Substitutions in a minibinder against a DUF5619 protein

The target is the DUF5619 domain-containing protein from Desulfomonile tiedjei.

Target sequence: MADPRRITREMLHRPIDVHVNGVSLNLKNAKVIADEKALEFSSNPILLAWFEKKTGRHSPNIVYGAQEKPSWLVYAQFRGGSISVNINNEEYVFIYRSGEHTPYQLP

Starting binder: MSKEEKELAKLRKLLFKPKAFRKVLKENGFSEQQLKDIDERAQYIIDEIKNPKTRKEGEENAQRFLKVVLENLQANRRKAAEKAAQ

Co-folded model of the target and the binder:
């Protein structure tokens, strides 16, 4: 059965689509690819959230209660997530903000 | 001026009144965890707007942030209306 927390491309703000062929993706190598892509958009990308469709695993493990969108996605949006790297049609999603002008140390 | 634009302008004024902003969002179904994350982001945006070197980025960030807040506020209102109709 489909994961009930599945996301759609329409939920992502201005997704950057990346298609990877010939490599079996896992979280580690997908993150390397996403980090490299995010650097094209910010000199200091700060990772806010990620999602792995195969397992339904995600970070952060925040629950906001009943939401139309997954809590990890809403969290990233509230925290300024403007760089959304979408690998292989939501197989992996990584959301970053730019850290170029951080006025104080983040918690 | 559209209804959405009027509501965003209202939220824009509240952004600089943190206690009032939090109260309005709490009354509209935002959880304590949502309010904590929102408070932290709002303060970051306020600081950007107050600094002339980052004001342009701050205004852009405010616009995007408040649109997300409004979407969640509207979603909460729809849920409340559905429950009242049951």
């Amino acid at each position: 059965m489909a994961d009930p927390r599945r996301i759609t491309r329409e939920m992502l703000h201005r997704p950057i689509d990346v298609h990877v062929n010939g490599v079996s993706l896992n979280l580690k190598n997908a993150k390397v690819i996403a980090d490299e892509k995010a650097l094209e958009f910010s000199s200091n990308p700060i990772l806010l959230a990620w999602f792995e469709k195969k397992t339904g695993r995600h970070s952060p493990n925040i629950v906001y209660g009943a939401q139309e969108k997954p809590s990890w996605l809403v969290y990233a949006q509230f925290r300024g997530g403007s760089i959304s790297v979408n690998i292989n049609n939501e197989e992996y999603v990584f959301i970053y903000r730019s850290g170029e002008h951080t006025p104080y140390q983040l918690p | 001026m559209s209804k959405e634009e009027k509501e965003l302008a209202k939220l824009r004024k509240l952004l600089f009144k943190p206690k009032a902003f939090r109260k309005v969002l709490k009354e509209n179904g935002f959880s304590e965890q949502q309010l904590k994350d929102i408070d932290e982001r709002a303060q970051y945006i306020i600081d950007e707007i107050k600094n002339p070197k980052t004001r342009k980025e701050g205004e852009e960030n405010a616009q995007r942030f408040l649109k997300v807040v409004l979407e969640n506020l509207q979603a909460n209102r729809r849920k409340a209306a559905e429950k009242a109709a049951q």

Every structure and every effect on binding described here comes from computation, with no experiment behind it.

The first design, R64K, changes a binder arginine in helix 4 that only grazes target His13. It is predicted to be neutral and is not kept. Lysine makes no lasting target contact, though binder Asp37 now packs against target Arg79 and binder Tyr44 against His101. Exchanging positive side chains at the rim probably costs little.

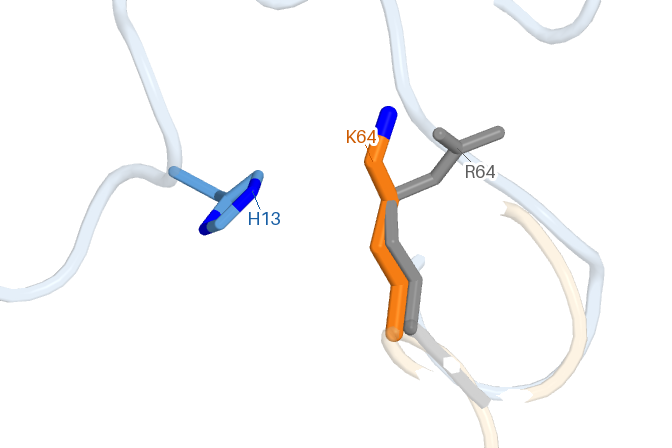
R64K near target His13, with the old side chain gray, the new one orange and target residues blue. In every panel, a dashed line is a polar contact in that particular model; the text follows the consensus of the predictions, so the two can differ.

R41W and F65M come together. Binder Arg41, in helix 3, lies against target Phe78 and Arg79, near the like charge of Arg97, while binder Phe65 brushes Phe78. The predicted effect is strongly negative, and no reliable binding mode emerges. Tryptophan may be too bulky, or methionine may loosen the binder's packing; the pair cannot separate these explanations.

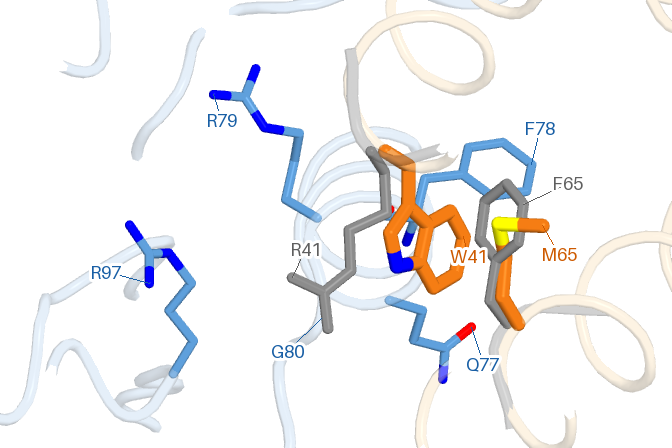
R41W and F65M overlaid on the parent pose, by target Phe78, Arg79 and Arg97.

Q34N shortens a helix 3 glutamine that rests on target Tyr64 and Phe78. It comes out behind in the prediction, with its placement uncertain. The amide survives, so the likely trouble is reach, or asparagine's weaker preference for helices.

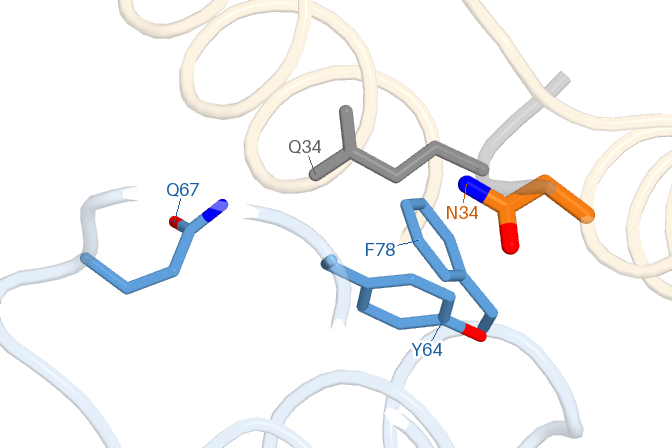
Q34N with target Tyr64, Gln67 and Phe78.

E48P replaces a helix 3 glutamate in marginal contact with target His101. This is predicted to be deleterious, and the model cannot dock it convincingly. Proline lacks the backbone NH needed for helical hydrogen bonding, which probably matters more than the lost contact.

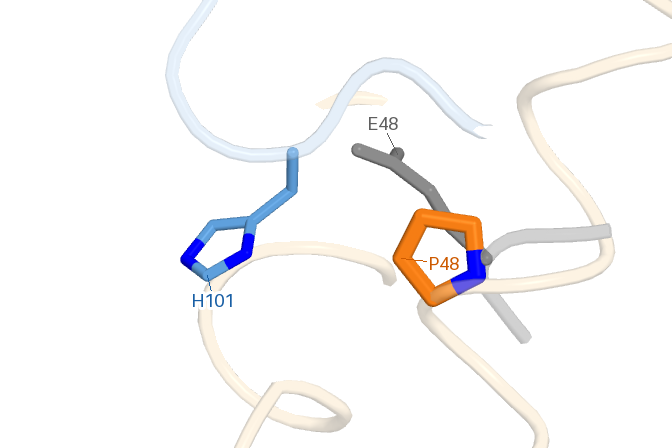
E48P superimposed on the parent pose beside target His101.

Binder Tyr44, also in helix 3, skims target Arg97, His101 and Thr102. With Y44D the prediction is essentially unchanged, and the parent sequence stays. Aspartate only just reaches target Pro103, suggesting that the ring contributes little in this background.

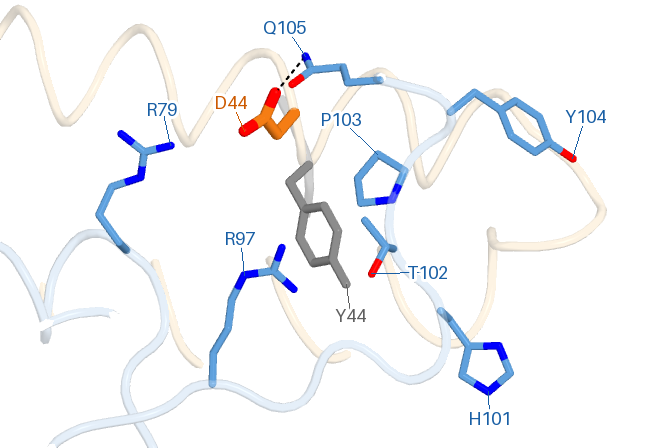
Y44D near target Arg97, His101, Thr102 and Pro103.

The next design combines R41F with N72S. Binder Arg41 leans on target Phe78 and Arg79, and binder Asn72 meets Phe78 from helix 4. The pair is far inferior by the score and yields no trustworthy complex. A rigid ring may fit poorly where arginine bends, and serine may fall short of Phe78, but neither is tested alone.

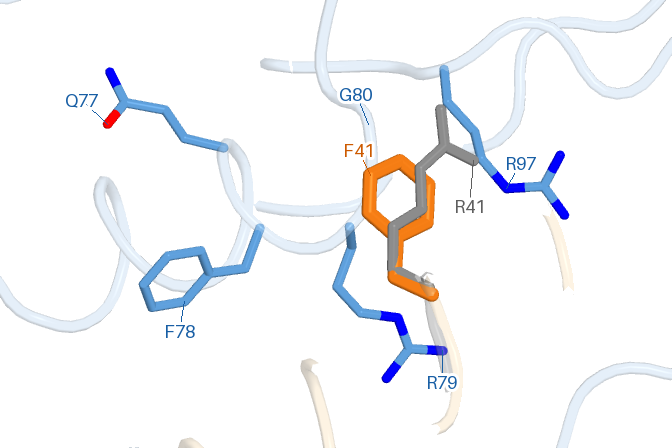
R41F placed on the parent pose, with target Phe78, Arg79 and Arg97.

R64K returns alongside E71L. Binder Arg64 is at the fringe by target His13, while binder Glu71 forms a salt bridge with target Lys69. The design falls far behind in the prediction, without a dependable pose. Since R64K alone is neutral, suspicion falls on leucine, which cannot pair with the lysine's charge.

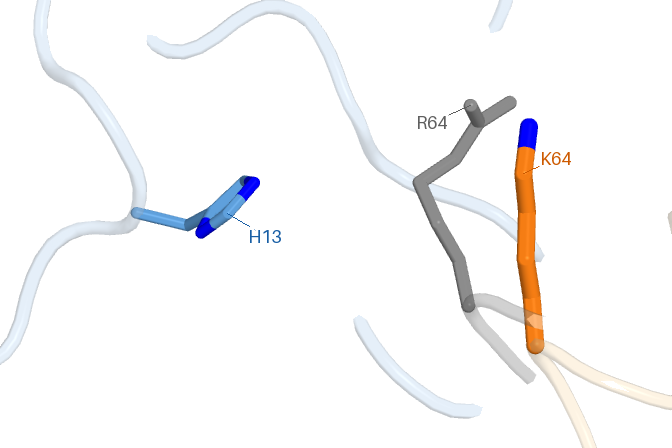
R64K beside target His13.

F30Y adds a hydroxyl to a binder loop residue in faint contact with target Phe78. The predicted effect is about nil, so it is not adopted. Tyrosine packs against Phe78, but binder Lys79 loses its hydrogen bond to the backbone of target Ala66. The gain and loss may cancel.

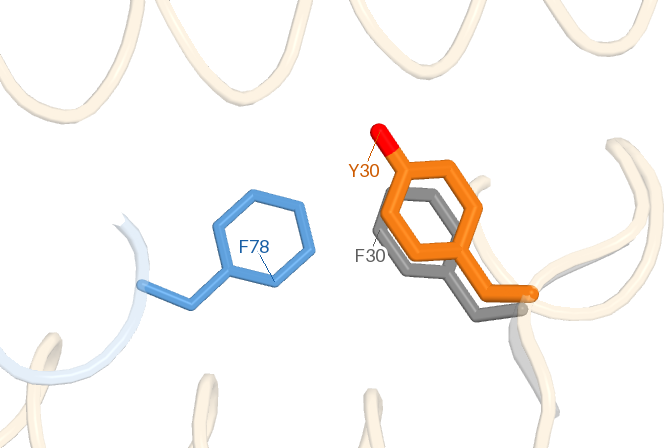
F30Y next to target Phe78.

E40P and R41E alter neighbors in helix 3: Glu40 is salt-bridged to target Arg79, and Arg41 packs against target Phe78 and Arg79. Together they are predicted to be highly deleterious, leaving the binding mode unresolved. Glutamate might seem suited to the nearby arginines, but any benefit could be masked by a proline that removes a salt bridge and likely distorts the helix.

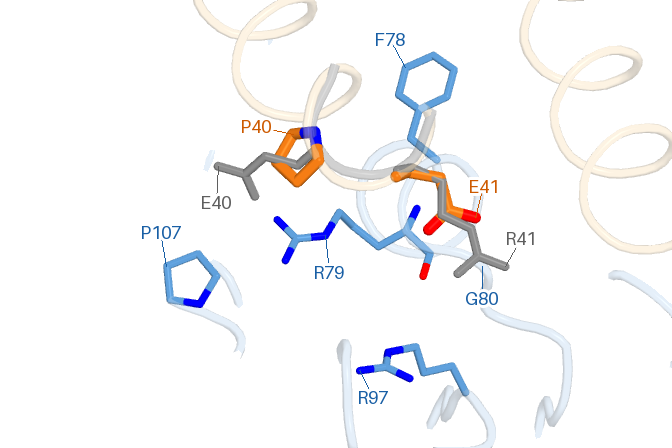
E40P and R41E overlaid on the parent pose, near target Phe78, Arg79 and Arg97.

I38F enlarges a helix 3 side chain that sits against target Phe78. It is inferior by the score, and no firm placement is found. The space beside Phe78 may accommodate a branched aliphatic group better than another ring.

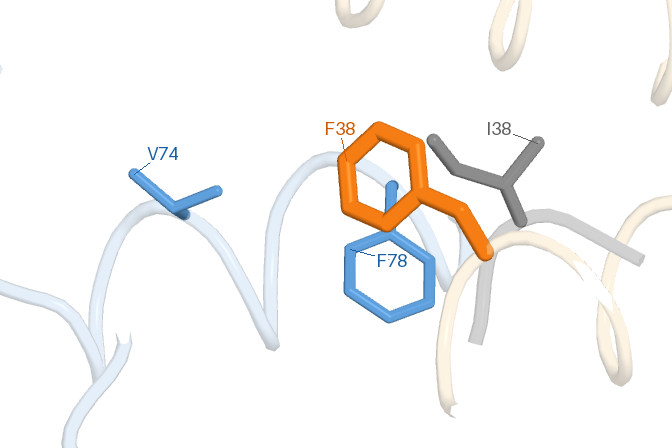
I38F with target Val74 and Phe78.

D37N and D47N turn helix 3 acids into amides. Binder Asp37 hydrogen-bonds to target Tyr64, packs against Tyr75 and pairs with Arg79, whereas binder Asp47 has no persistent target contact. The predicted effect is sharply negative, with no credible docking. Losing the charge opposite Arg79 is the likelier cause, although it is not isolated.

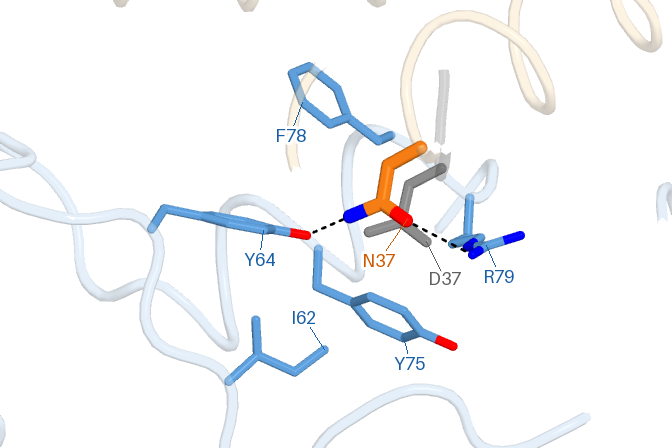
D37N among target Tyr64, Tyr75, Phe78 and Arg79.

G29R changes a binder loop glycine that has no regular contact with the target. It comes out far ahead in the prediction and becomes the parent sequence. Arginine makes no stable target contact either. Elsewhere, binder Gln34 gains a hydrogen bond to the target's Tyr64 backbone, binder Asp37 packs on Arg79, and binder Phe65 on Phe78. Binder Asp37 leaves target Tyr75, binder Arg41 leaves Arg79, and binder Lys79 loses its bond to Ala66. Replacing a flexible glycine may reset the loop before helix 3, but the contacts alone do not explain so large a gain.

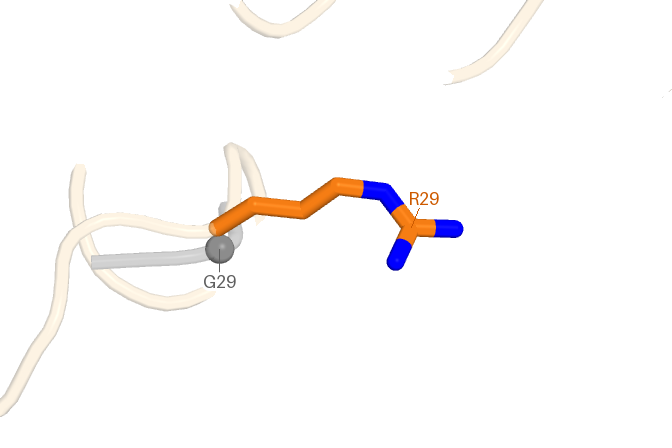
G29R, with no target residue close enough to draw.

On this new parent, E71N and R78E change the helix 4 residues that form salt bridges with target Lys69 and Glu68, respectively. The design is much inferior by the score. Neither new residue holds a target contact, and the binder shifts. Its Gln34 trades the target's Tyr64 backbone for Gln67, and its Phe65 and Ala75 lose their packing, despite some new contacts along helix 3. Charge matching probably helps position helix 4, and the new glutamate may also repel target Glu68.

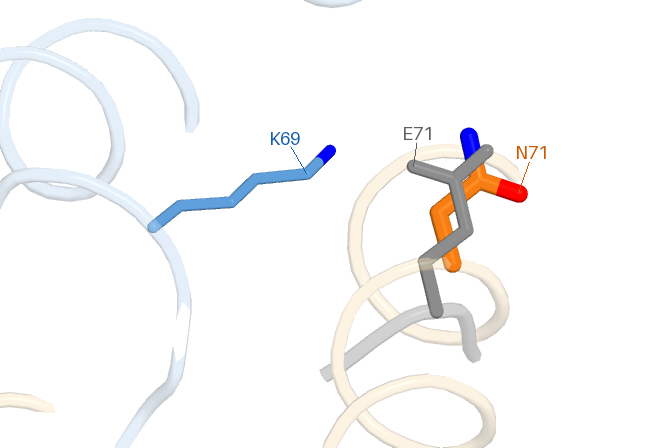
E71N beside target Lys69.

Q34F replaces the binder glutamine that packs on target Tyr64 and Phe78 and now bonds to the Tyr64 backbone. The predicted effect is negative. The ring touches both aromatics plus target Val74, but cannot make the hydrogen bond. The pose moves, and binder Asp37 loses its salt bridge to target Arg79. Taken with Q34N, this suggests the site needs both glutamine's length and its polar tip.

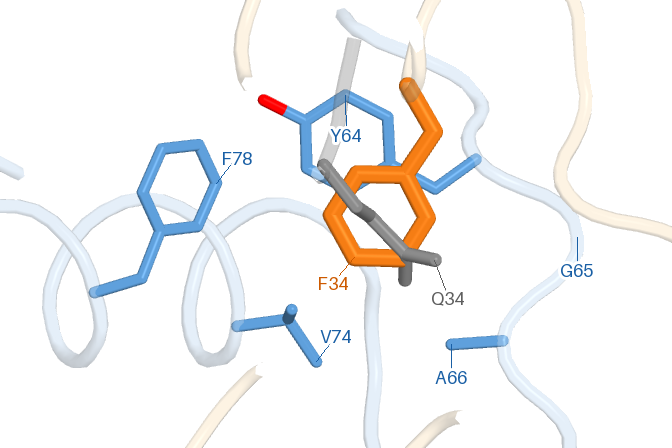
Q34F among target Tyr64, Val74 and Phe78.

E71L is next paired with A75M, changing the binder's partner for target Lys69 and a small helix 4 residue against target Glu68. The combination is predicted to be severely deleterious, and its pose is unreliable. Methionine may crowd Glu68, while leucine again removes the salt bridge. Every design lacking Glu71 fares badly, though each carries a second substitution.

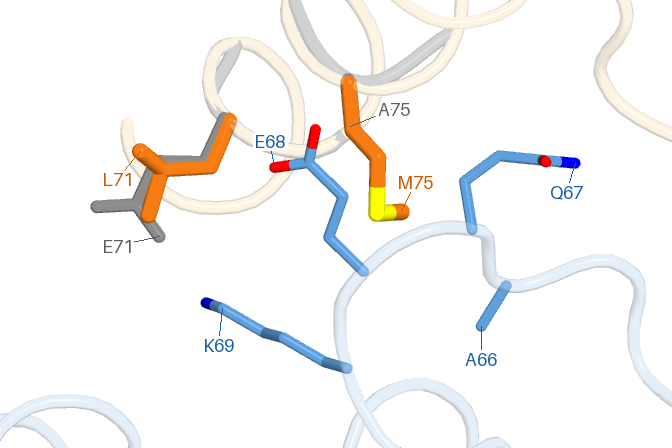
E71L and A75M superimposed on the parent pose, near target Glu68 and Lys69.

F65V shrinks a helix 4 ring that packs against target Phe78 in the current parent. It comes out well behind in the prediction, by a wide margin. Valine only brushes target Gln77 and Phe78. Binder Asn72 and Lys79 pick up target Gln67 and Ala66, while binder Arg64 and Ala75 lose Ser82 and Glu68. The ring may support the binder's own packing, and valine is also a poorer helix former.

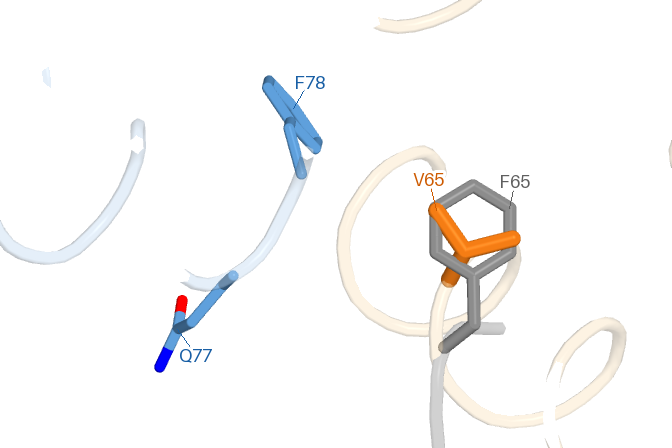
F65V with target Gln77 and Phe78.

Q33E and I38L modify helix 3 residues lying against target Tyr64 and Phe78, respectively. The predicted effect is heavily negative, with no well-defined complex. Either the added charge or the altered branching could be responsible. Alongside I38F, it hints that position 38 is sensitive to shape.

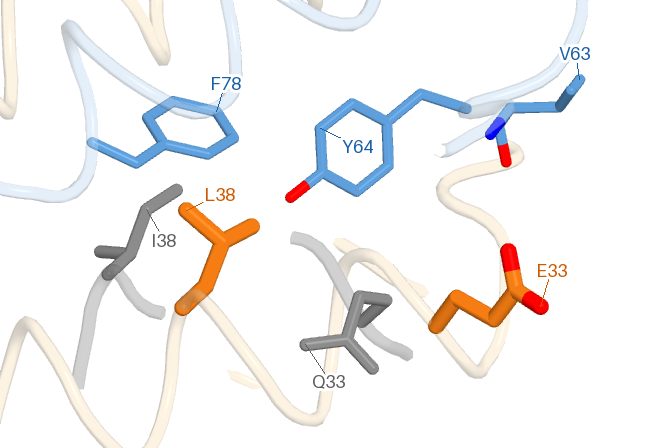
Q33E and I38L near target Tyr64 and Phe78.

K67T and V68A are adjacent in helix 4. Binder Lys67 has no sustained target contact, and binder Val68 packs against target Gln77 and Phe78. The design is superior by the score, and both substitutions are kept. Threonine lightly touches target His13, and alanine retains only Gln77. Binder Tyr44 gains packing on target Pro103, while binder Phe65 loses it on Phe78, so that contact seems dispensable. Smaller side chains may let the helix settle better, but neither can be credited alone.

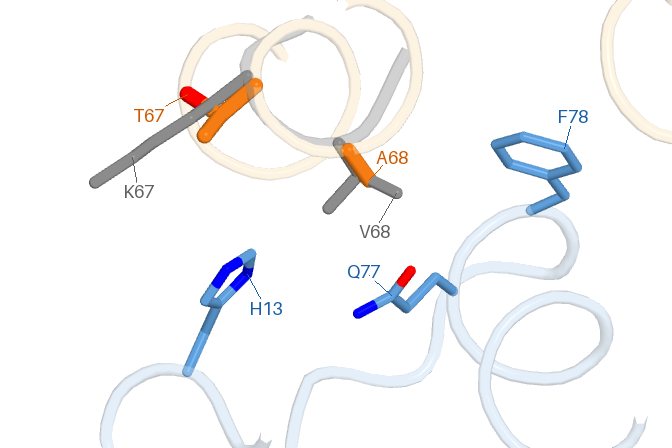
K67T and V68A with target His13, Gln77 and Phe78.

That design is the best overall. It carries G29R, K67T and V68A, has a confidently modelled interface, and is far ahead of the start in the prediction.

Final binder: MSKEEKELAKLRKLLFKPKAFRKVLKENRFSEQQLKDIDERAQYIIDEIKNPKTRKEGEENAQRFLTAVLENLQANRRKAAEKAAQ

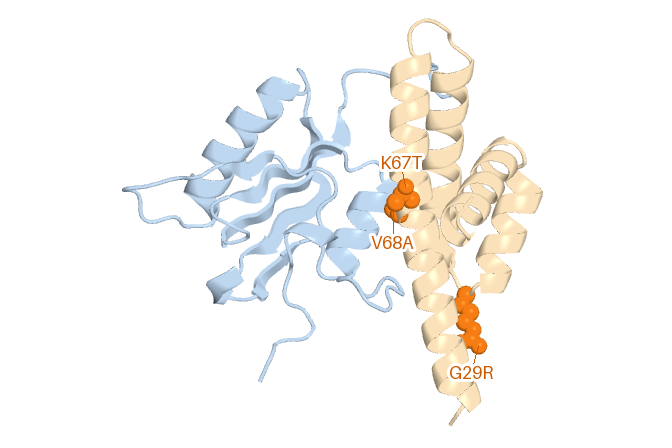
The final complex, with the target pale blue, the binder pale orange and side chains that differ from the start as orange spheres.

The predictions favor a binder that surrounds target Phe78 with closely fitted side chains, here Phe30, Gln34, Ile38, Val69 and Asn72. Glutamine suits position 34 because it both packs and reaches the target's Tyr64 backbone. Around this center they favor complementary charges: binder Asp37 against target Arg79, binder Glu71 against Lys69, and binder Arg78 against Glu68, although that evidence comes from paired substitutions.

They also favor arginine over glycine at binder position 29, phenylalanine over valine at 65, and the Thr67 and Ala68 pair. Binder positions 30, 44 and 64 tolerate the replacements tried in the starting background. The changes to avoid, by these predictions, are proline in helix 3, aromatic rings at 34 or 38, a shorter amide at 34, and loss of those charge pairs. Replacing binder Arg41 also looks risky, though it is never changed alone.